# Substitutions in a minibinder against bacterial ribosomal protein uL6

Target, large ribosomal subunit protein uL6: MSRIGKLPIEIPKGVKISYIDSNLMVEGPKGSLGRRIMSGVSIDLTDNTITVSRDNDGIKSRSAHGLTRTLINNMVTGVTTGFETALEINGVGYRAELKGDVLNLSLGYSHPINFQLPKGINVEVDKMTKLLVKGIDKELVGQTAAKIRAFRGPEPYKGKGVKYANETILRKAGKTGKK

Starting minibinder, 75 residues: MKELLEEIKKIIEEESEEFLDEIQEYAEEYKERKLEEGKLSEEEKEVFEIAREVDFGSTKAFLKLIDIIEEELAQ

The site centered on a helical stretch of the target from Ile59 to Thr70, with further contacts at strand residues Arg35, Arg54 and Tyr164 and on a second helix around Gln143. All structures and binding effects described here were computed, and none was measured.

## Trial 1

Binder phenylalanine 56, which lay in helix 3 against target Gly142, Gln143 and Ala146, was changed to tryptophan. Predicted affinity was essentially unchanged, and the starting design remained the current lead. The larger ring also reached target Glu139, with no evident benefit.

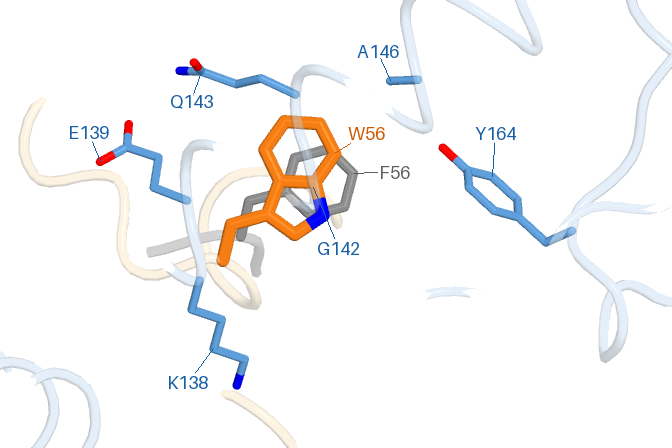
Phenylalanine 56 (old, gray) to tryptophan (new, orange), with target residues including Glu139, Gly142, Gln143 and Ala146 in blue. Here and below, any dashes link polar atoms that lie close in one sampled model; some don't hold up in repeat predictions, and the text doesn't count them.

## Trial 2

In binder helix 4, threonine 59 was changed to glutamate. The threonine had hydrogen-bonded to target Arg35 and touched Leu67. The calculation favored the substitution, which entered the current lead. Glutamate kept the Leu67 contact and formed a salt bridge with Arg35, suggesting that a negative charge suited this arginine better than a hydroxyl did.

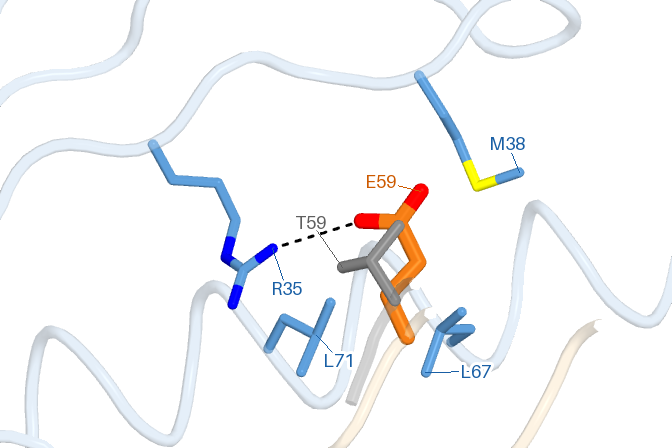
Threonine 59 to glutamate, with target Arg35, Met38, Leu67 and Leu71.

## Trial 3

Serine 58, a binder loop residue grazing target Glu139, was changed to asparagine. This was predicted to be tolerated, without gain, and was not kept. Asparagine only brushed target Glu139 and Gln143, and new hydrogen bonds elsewhere brought no net advantage.

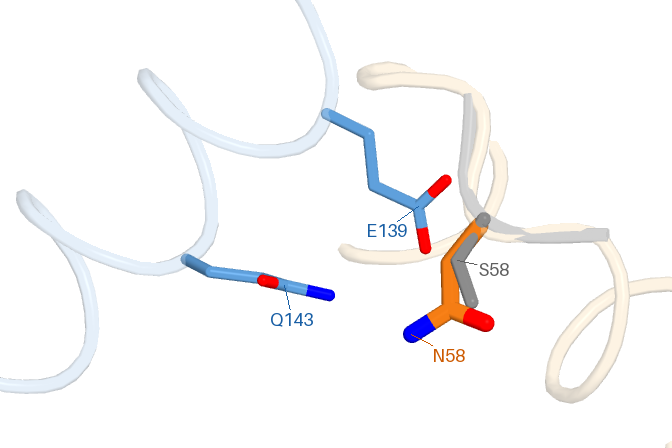
Serine 58 to asparagine, with target Glu139 and Gln143.

## Trial 4

Two binder substitutions were combined: arginine 52 to proline in helix 3, and phenylalanine 62 to tyrosine in helix 4. The arginine had rested on target Tyr164, the phenylalanine on target Ser63 and Leu67. Predicted affinity fell sharply, and both were discarded. The binder could no longer be placed reliably. Proline may have disrupted its helix, or the tyrosine hydroxyl may have been hard to bury, but the effects were not separated.

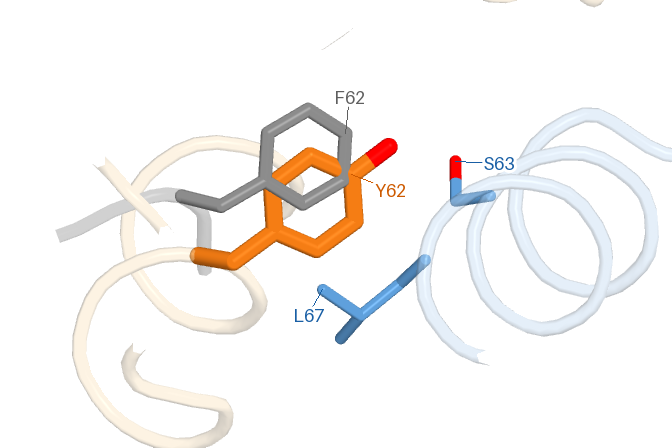
Phenylalanine 62 to tyrosine, with target Ser63 and Leu67.

## Trial 5

Lysine 9 to leucine in binder helix 1 was paired with phenylalanine 19 to methionine in helix 2. In the current lead, the lysine scarcely reached target Ile59, while the phenylalanine covered target Gly66 and Leu67. The pair was predicted to be advantageous and was carried forward. Leucine settled against Ile59, and methionine retained the ring's contacts and added a backbone hydrogen bond to target Thr70. Binder Glu15 also engaged target His65. Better nonpolar packing or a resettled loop could explain the gain, which cannot be assigned to either substitution alone.

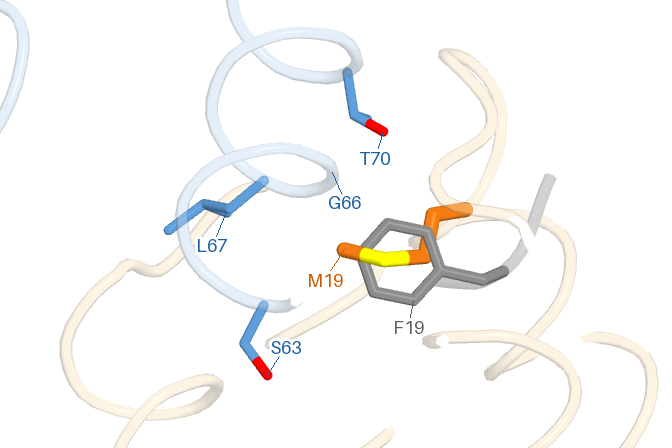
Phenylalanine 19 to methionine, with target Ser63, Gly66, Leu67 and Thr70.

## Trial 6

Binder leucine 63, in helix 4 and without a consistent target contact, was changed to tryptophan. Predicted affinity rose markedly, and this design became the current lead. Tryptophan lay against target Lys60, Ser63, Ala64 and Leu67, while binder Glu59 and Ile66 gained contacts with target Leu71 and Lys60, respectively. The broad indole probably filled space that leucine could not span.

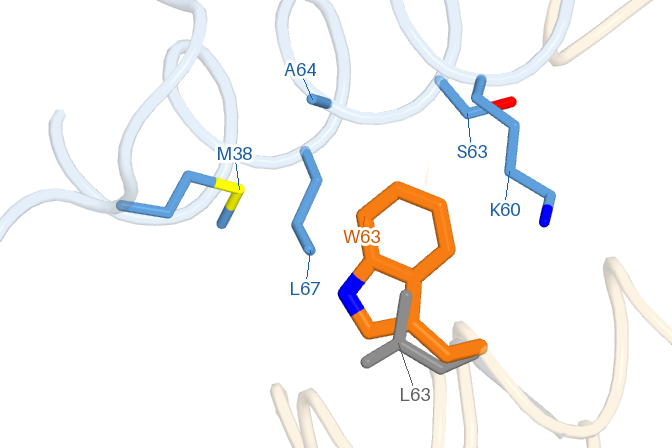
Leucine 63 to tryptophan, with target Lys60, Ser63, Ala64 and Leu67.

## Trial 7

Leucine 20 of binder helix 2, which contacted target Leu67 and Thr70, was changed to isoleucine. The substitution was disfavored by the calculation and dropped. Isoleucine touched only Thr70, and binder Trp63 also lost Leu67. Branching nearer the backbone probably disturbed the packing around this target leucine.

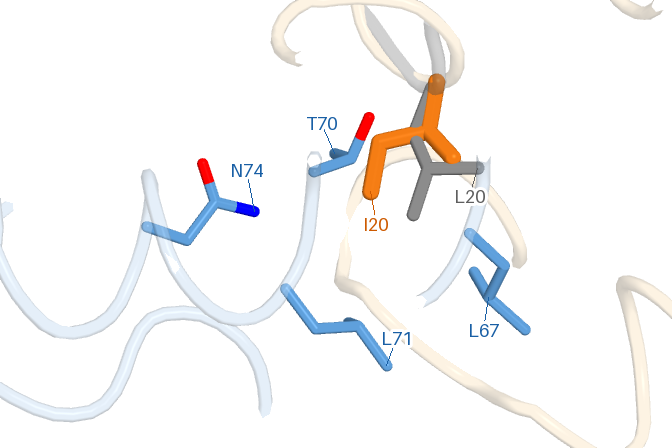
Leucine 20 to isoleucine, with target Leu67, Thr70, Leu71 and Asn74.

## Trial 8

Binder loop residue glutamate 15 was changed to aspartate. Glutamate had formed salt bridges with target Arg54 and Arg62, hydrogen bonds to His65 and the Ser2 backbone, and a backbone hydrogen bond to Arg69. The change was predicted to be severely damaging and was rejected. Aspartate kept Arg54, His65 and Arg69 and bonded to the target Gly66 backbone, but lost Arg62 and Ser2. Neighboring binder residues also lost contacts. The shorter side chain apparently could not reach both arginines.

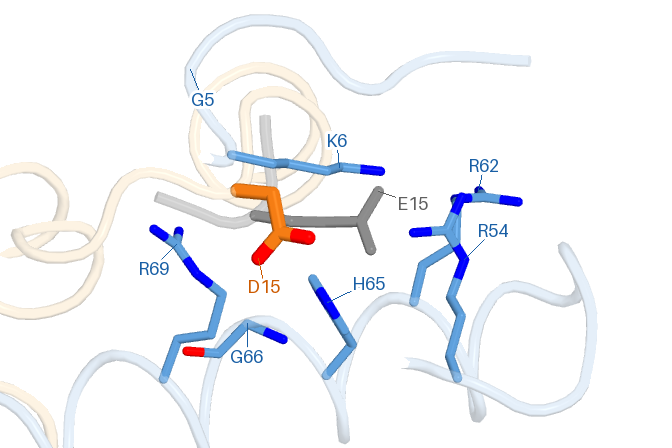
Glutamate 15 to aspartate, with target Arg54, Arg62, His65, Gly66 and Arg69.

## Trial 9

The same binder glutamate 15, bridging target Arg54 and Arg62, was changed to glutamine. The calculation strongly disfavored this, and glutamate stayed. Glutamine made only a hydrogen bond to the Arg62 backbone, and binder Ile12, Glu14 and Glu17 lost contacts. Since glutamine preserved length and aspartate preserved charge, the position seemed to need both.

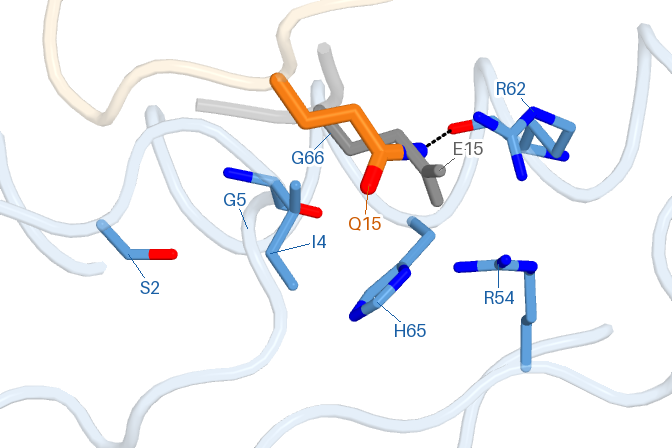
Glutamate 15 to glutamine, with target Ser2, Arg54, Arg62 and His65.

## Trial 10

Binder phenylalanine 56, now resting on target Glu139 and Gly142, was changed to histidine. Predicted affinity held steady, leaving the current lead in place. Histidine lost the packing against Glu139 but kept the Gly142 contact and a backbone-to-backbone hydrogen bond with Glu139. As with tryptophan, ring identity appeared to matter little.

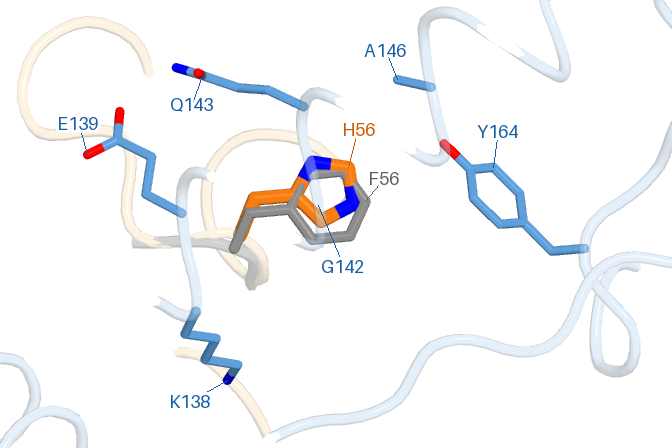
Phenylalanine 56 to histidine, with target Glu139, Gly142, Gln143 and Ala146.

## Trial 11

Leucine 40, in a binder loop skimming target Leu170, was changed to valine. The calculation showed no preference, so leucine stayed. Valine made fuller contact with Leu170, but this packing apparently contributed little.

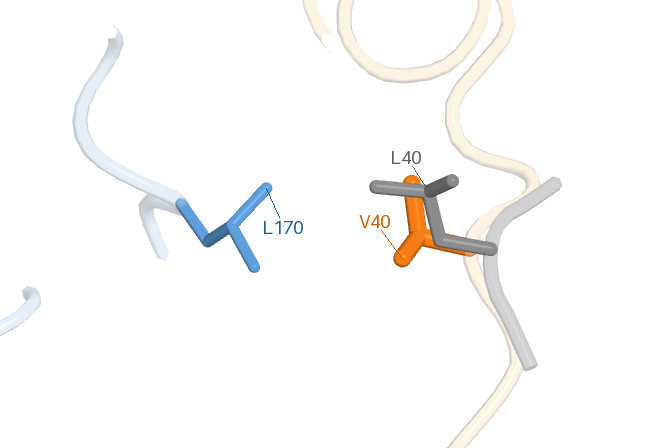
Leucine 40 to valine, with target Leu170.

## Trial 12

Glutamate 70 of binder helix 4, salt-bridged to target Lys60, was changed to valine. The substitution was predicted to be tolerated but was not adopted. Valine had no persistent target contact, suggesting that the salt bridge was dispensable.

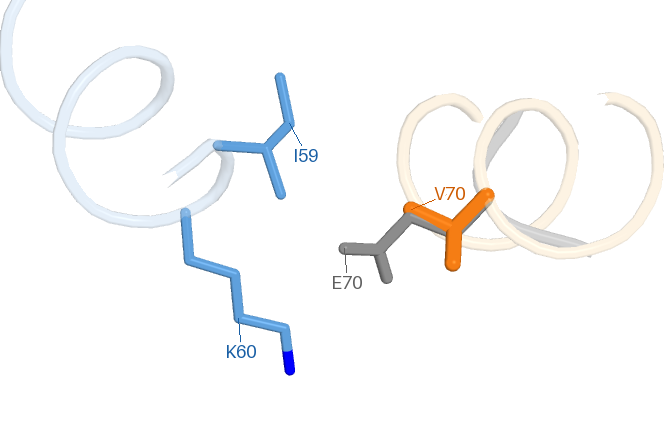
Glutamate 70 to valine, with target Ile59 and Lys60.

## Trial 13

Binder glutamate 18, a loop residue in marginal contact with target Thr70 and Asn73, was changed to glutamine. Predicted affinity stayed level, and the current lead stood. Glutamine merely grazed Thr70, and the removed charge had apparently lacked a partner.

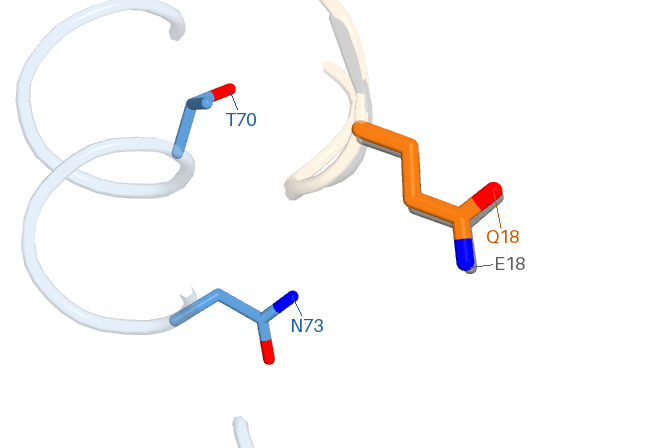
Glutamate 18 to glutamine, with target Thr70 and Asn73.

## Trial 14

In binder helix 3, glutamate 49, which only just reached target Arg149, was changed to glutamine. The computed effect was neutral, and the change was set aside. Glutamine made no stable contact, so the original charge pairing was probably too loose to matter.

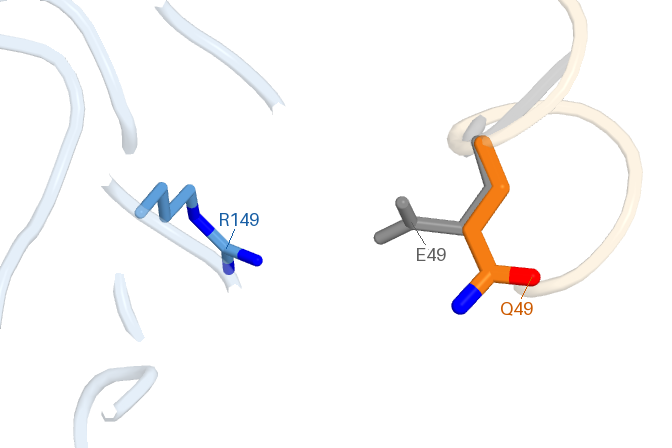
Glutamate 49 to glutamine, with target Arg149.

## Trial 15

Leucine 35 to tyrosine in binder helix 2 was combined with serine 58 to asparagine. The leucine had contacted target Leu170, and the serine had brushed target Glu139. The pair was neither favored nor disfavored by the calculation and was not retained. Tyrosine kept Leu170 and hydrogen-bonded to the target Arg171 backbone, while asparagine remained peripheral. Binder Glu59 lost target Leu67, possibly offsetting any gain.

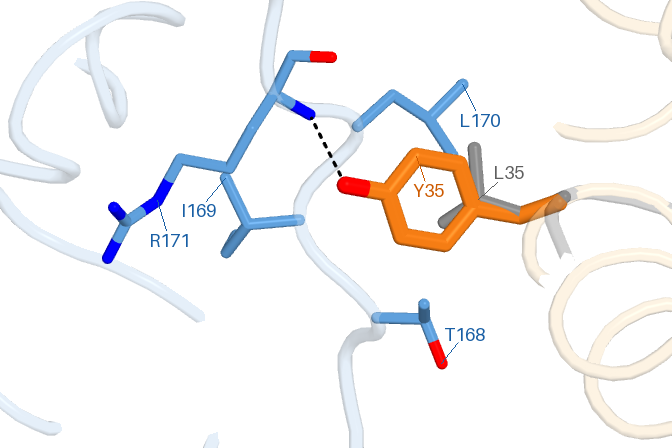
Leucine 35 to tyrosine, with target Thr168, Ile169, Leu170 and Arg171.

## Trial 16

Binder leucine 9, lying against target Ile59, was changed to isoleucine. No clear shift in predicted affinity followed, and leucine was kept. Isoleucine preserved the contact, suggesting that either nonpolar isomer sufficed, although binder Glu59 and Trp63 lost some packing.

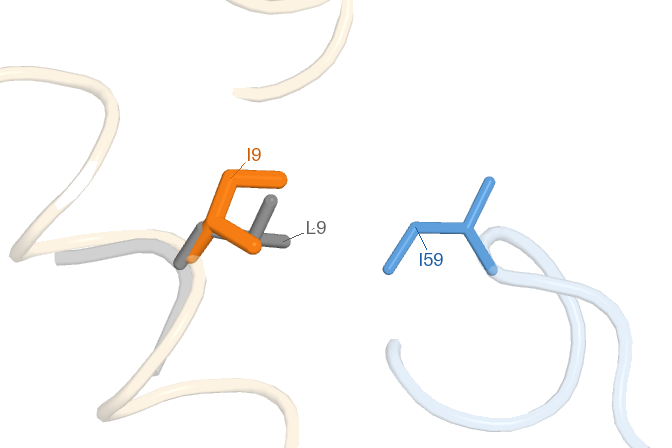
Leucine 9 to isoleucine, with target Ile59.

## Trial 17

Isoleucine 66 of binder helix 4, touching target Lys60 and Ser63, was changed to valine. This was predicted to be tolerated but did not displace the current lead. The smaller side chain retained only Lys60, implying that its Ser63 contact counted for little.

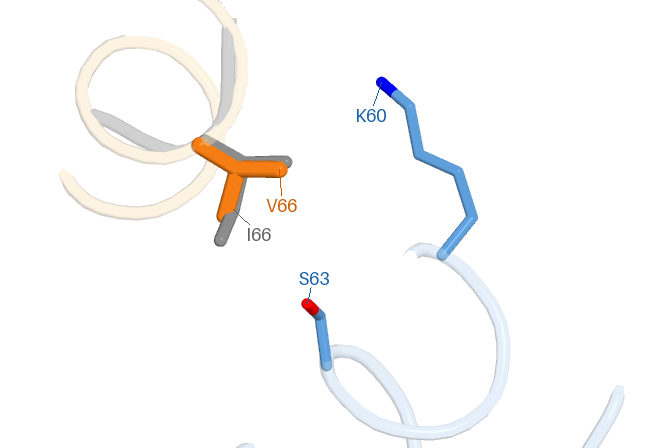
Isoleucine 66 to valine, with target Lys60 and Ser63.

## Trial 18

Aspartate 55 of binder helix 3 was changed to glutamine. It had engaged target Lys138 through a salt bridge and a backbone hydrogen bond. Predicted affinity was about the same, so aspartate remained. Only the backbone bond survived, suggesting that the charge was not needed.

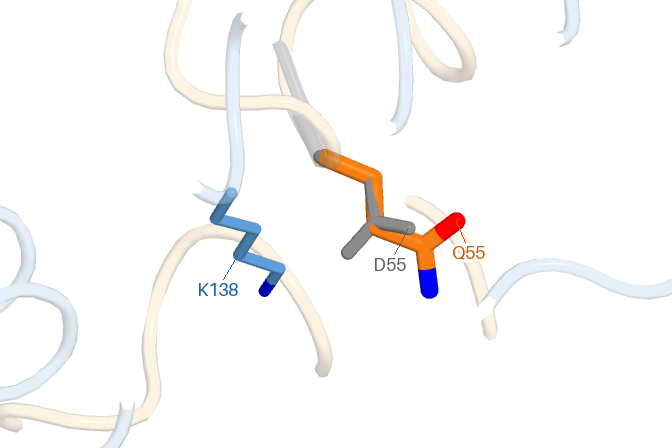
Aspartate 55 to glutamine, with target Lys138.

## The final design and what the predictions favor

The best design combined lysine 9 to leucine, phenylalanine 19 to methionine, threonine 59 to glutamate and leucine 63 to tryptophan. Its interface was modelled with confidence, and its predicted affinity was far above that of the start.

Final sequence: MKELLEEILKIIEEESEEMLDEIQEYAEEYKERKLEEGKLSEEEKEVFEIAREVDFGSEKAFWKLIDIIEEELAQ

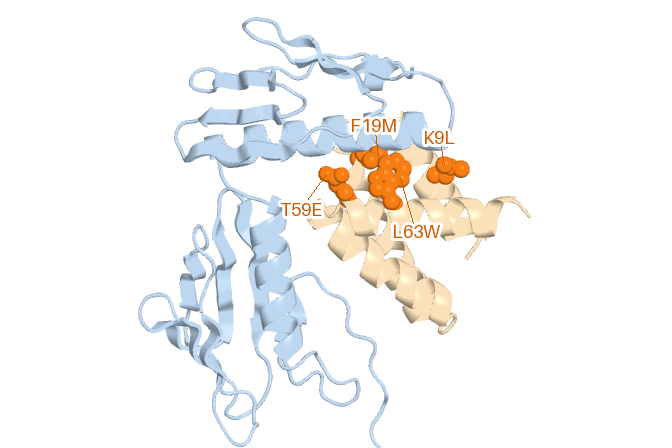
The final complex, with the target pale blue, the binder pale orange and side chains that differ from the start as orange spheres.

The predictions favored a binder that covered the target helix from Ile59 to Leu71 with nonpolar side chains and met the adjoining arginines with glutamates. At binder position 15, both the charge and the reach of glutamate appeared necessary to engage target Arg54 and Arg62, while glutamate at 59 suited target Arg35. Around target Leu67, the calculation preferred a large aromatic, tryptophan, at binder position 63 and leucine at 20. Leucine at 9 and methionine at 19 were favored as a pair, with isoleucine also tolerated at 9.

The predictions argued against shortening or neutralizing binder Glu15, placing isoleucine at 20, or combining proline at 52 with tyrosine at 62. Substitutions facing target Lys138 to Arg149 or Leu170 made little computed difference, as did removing the salt bridge to target Lys60.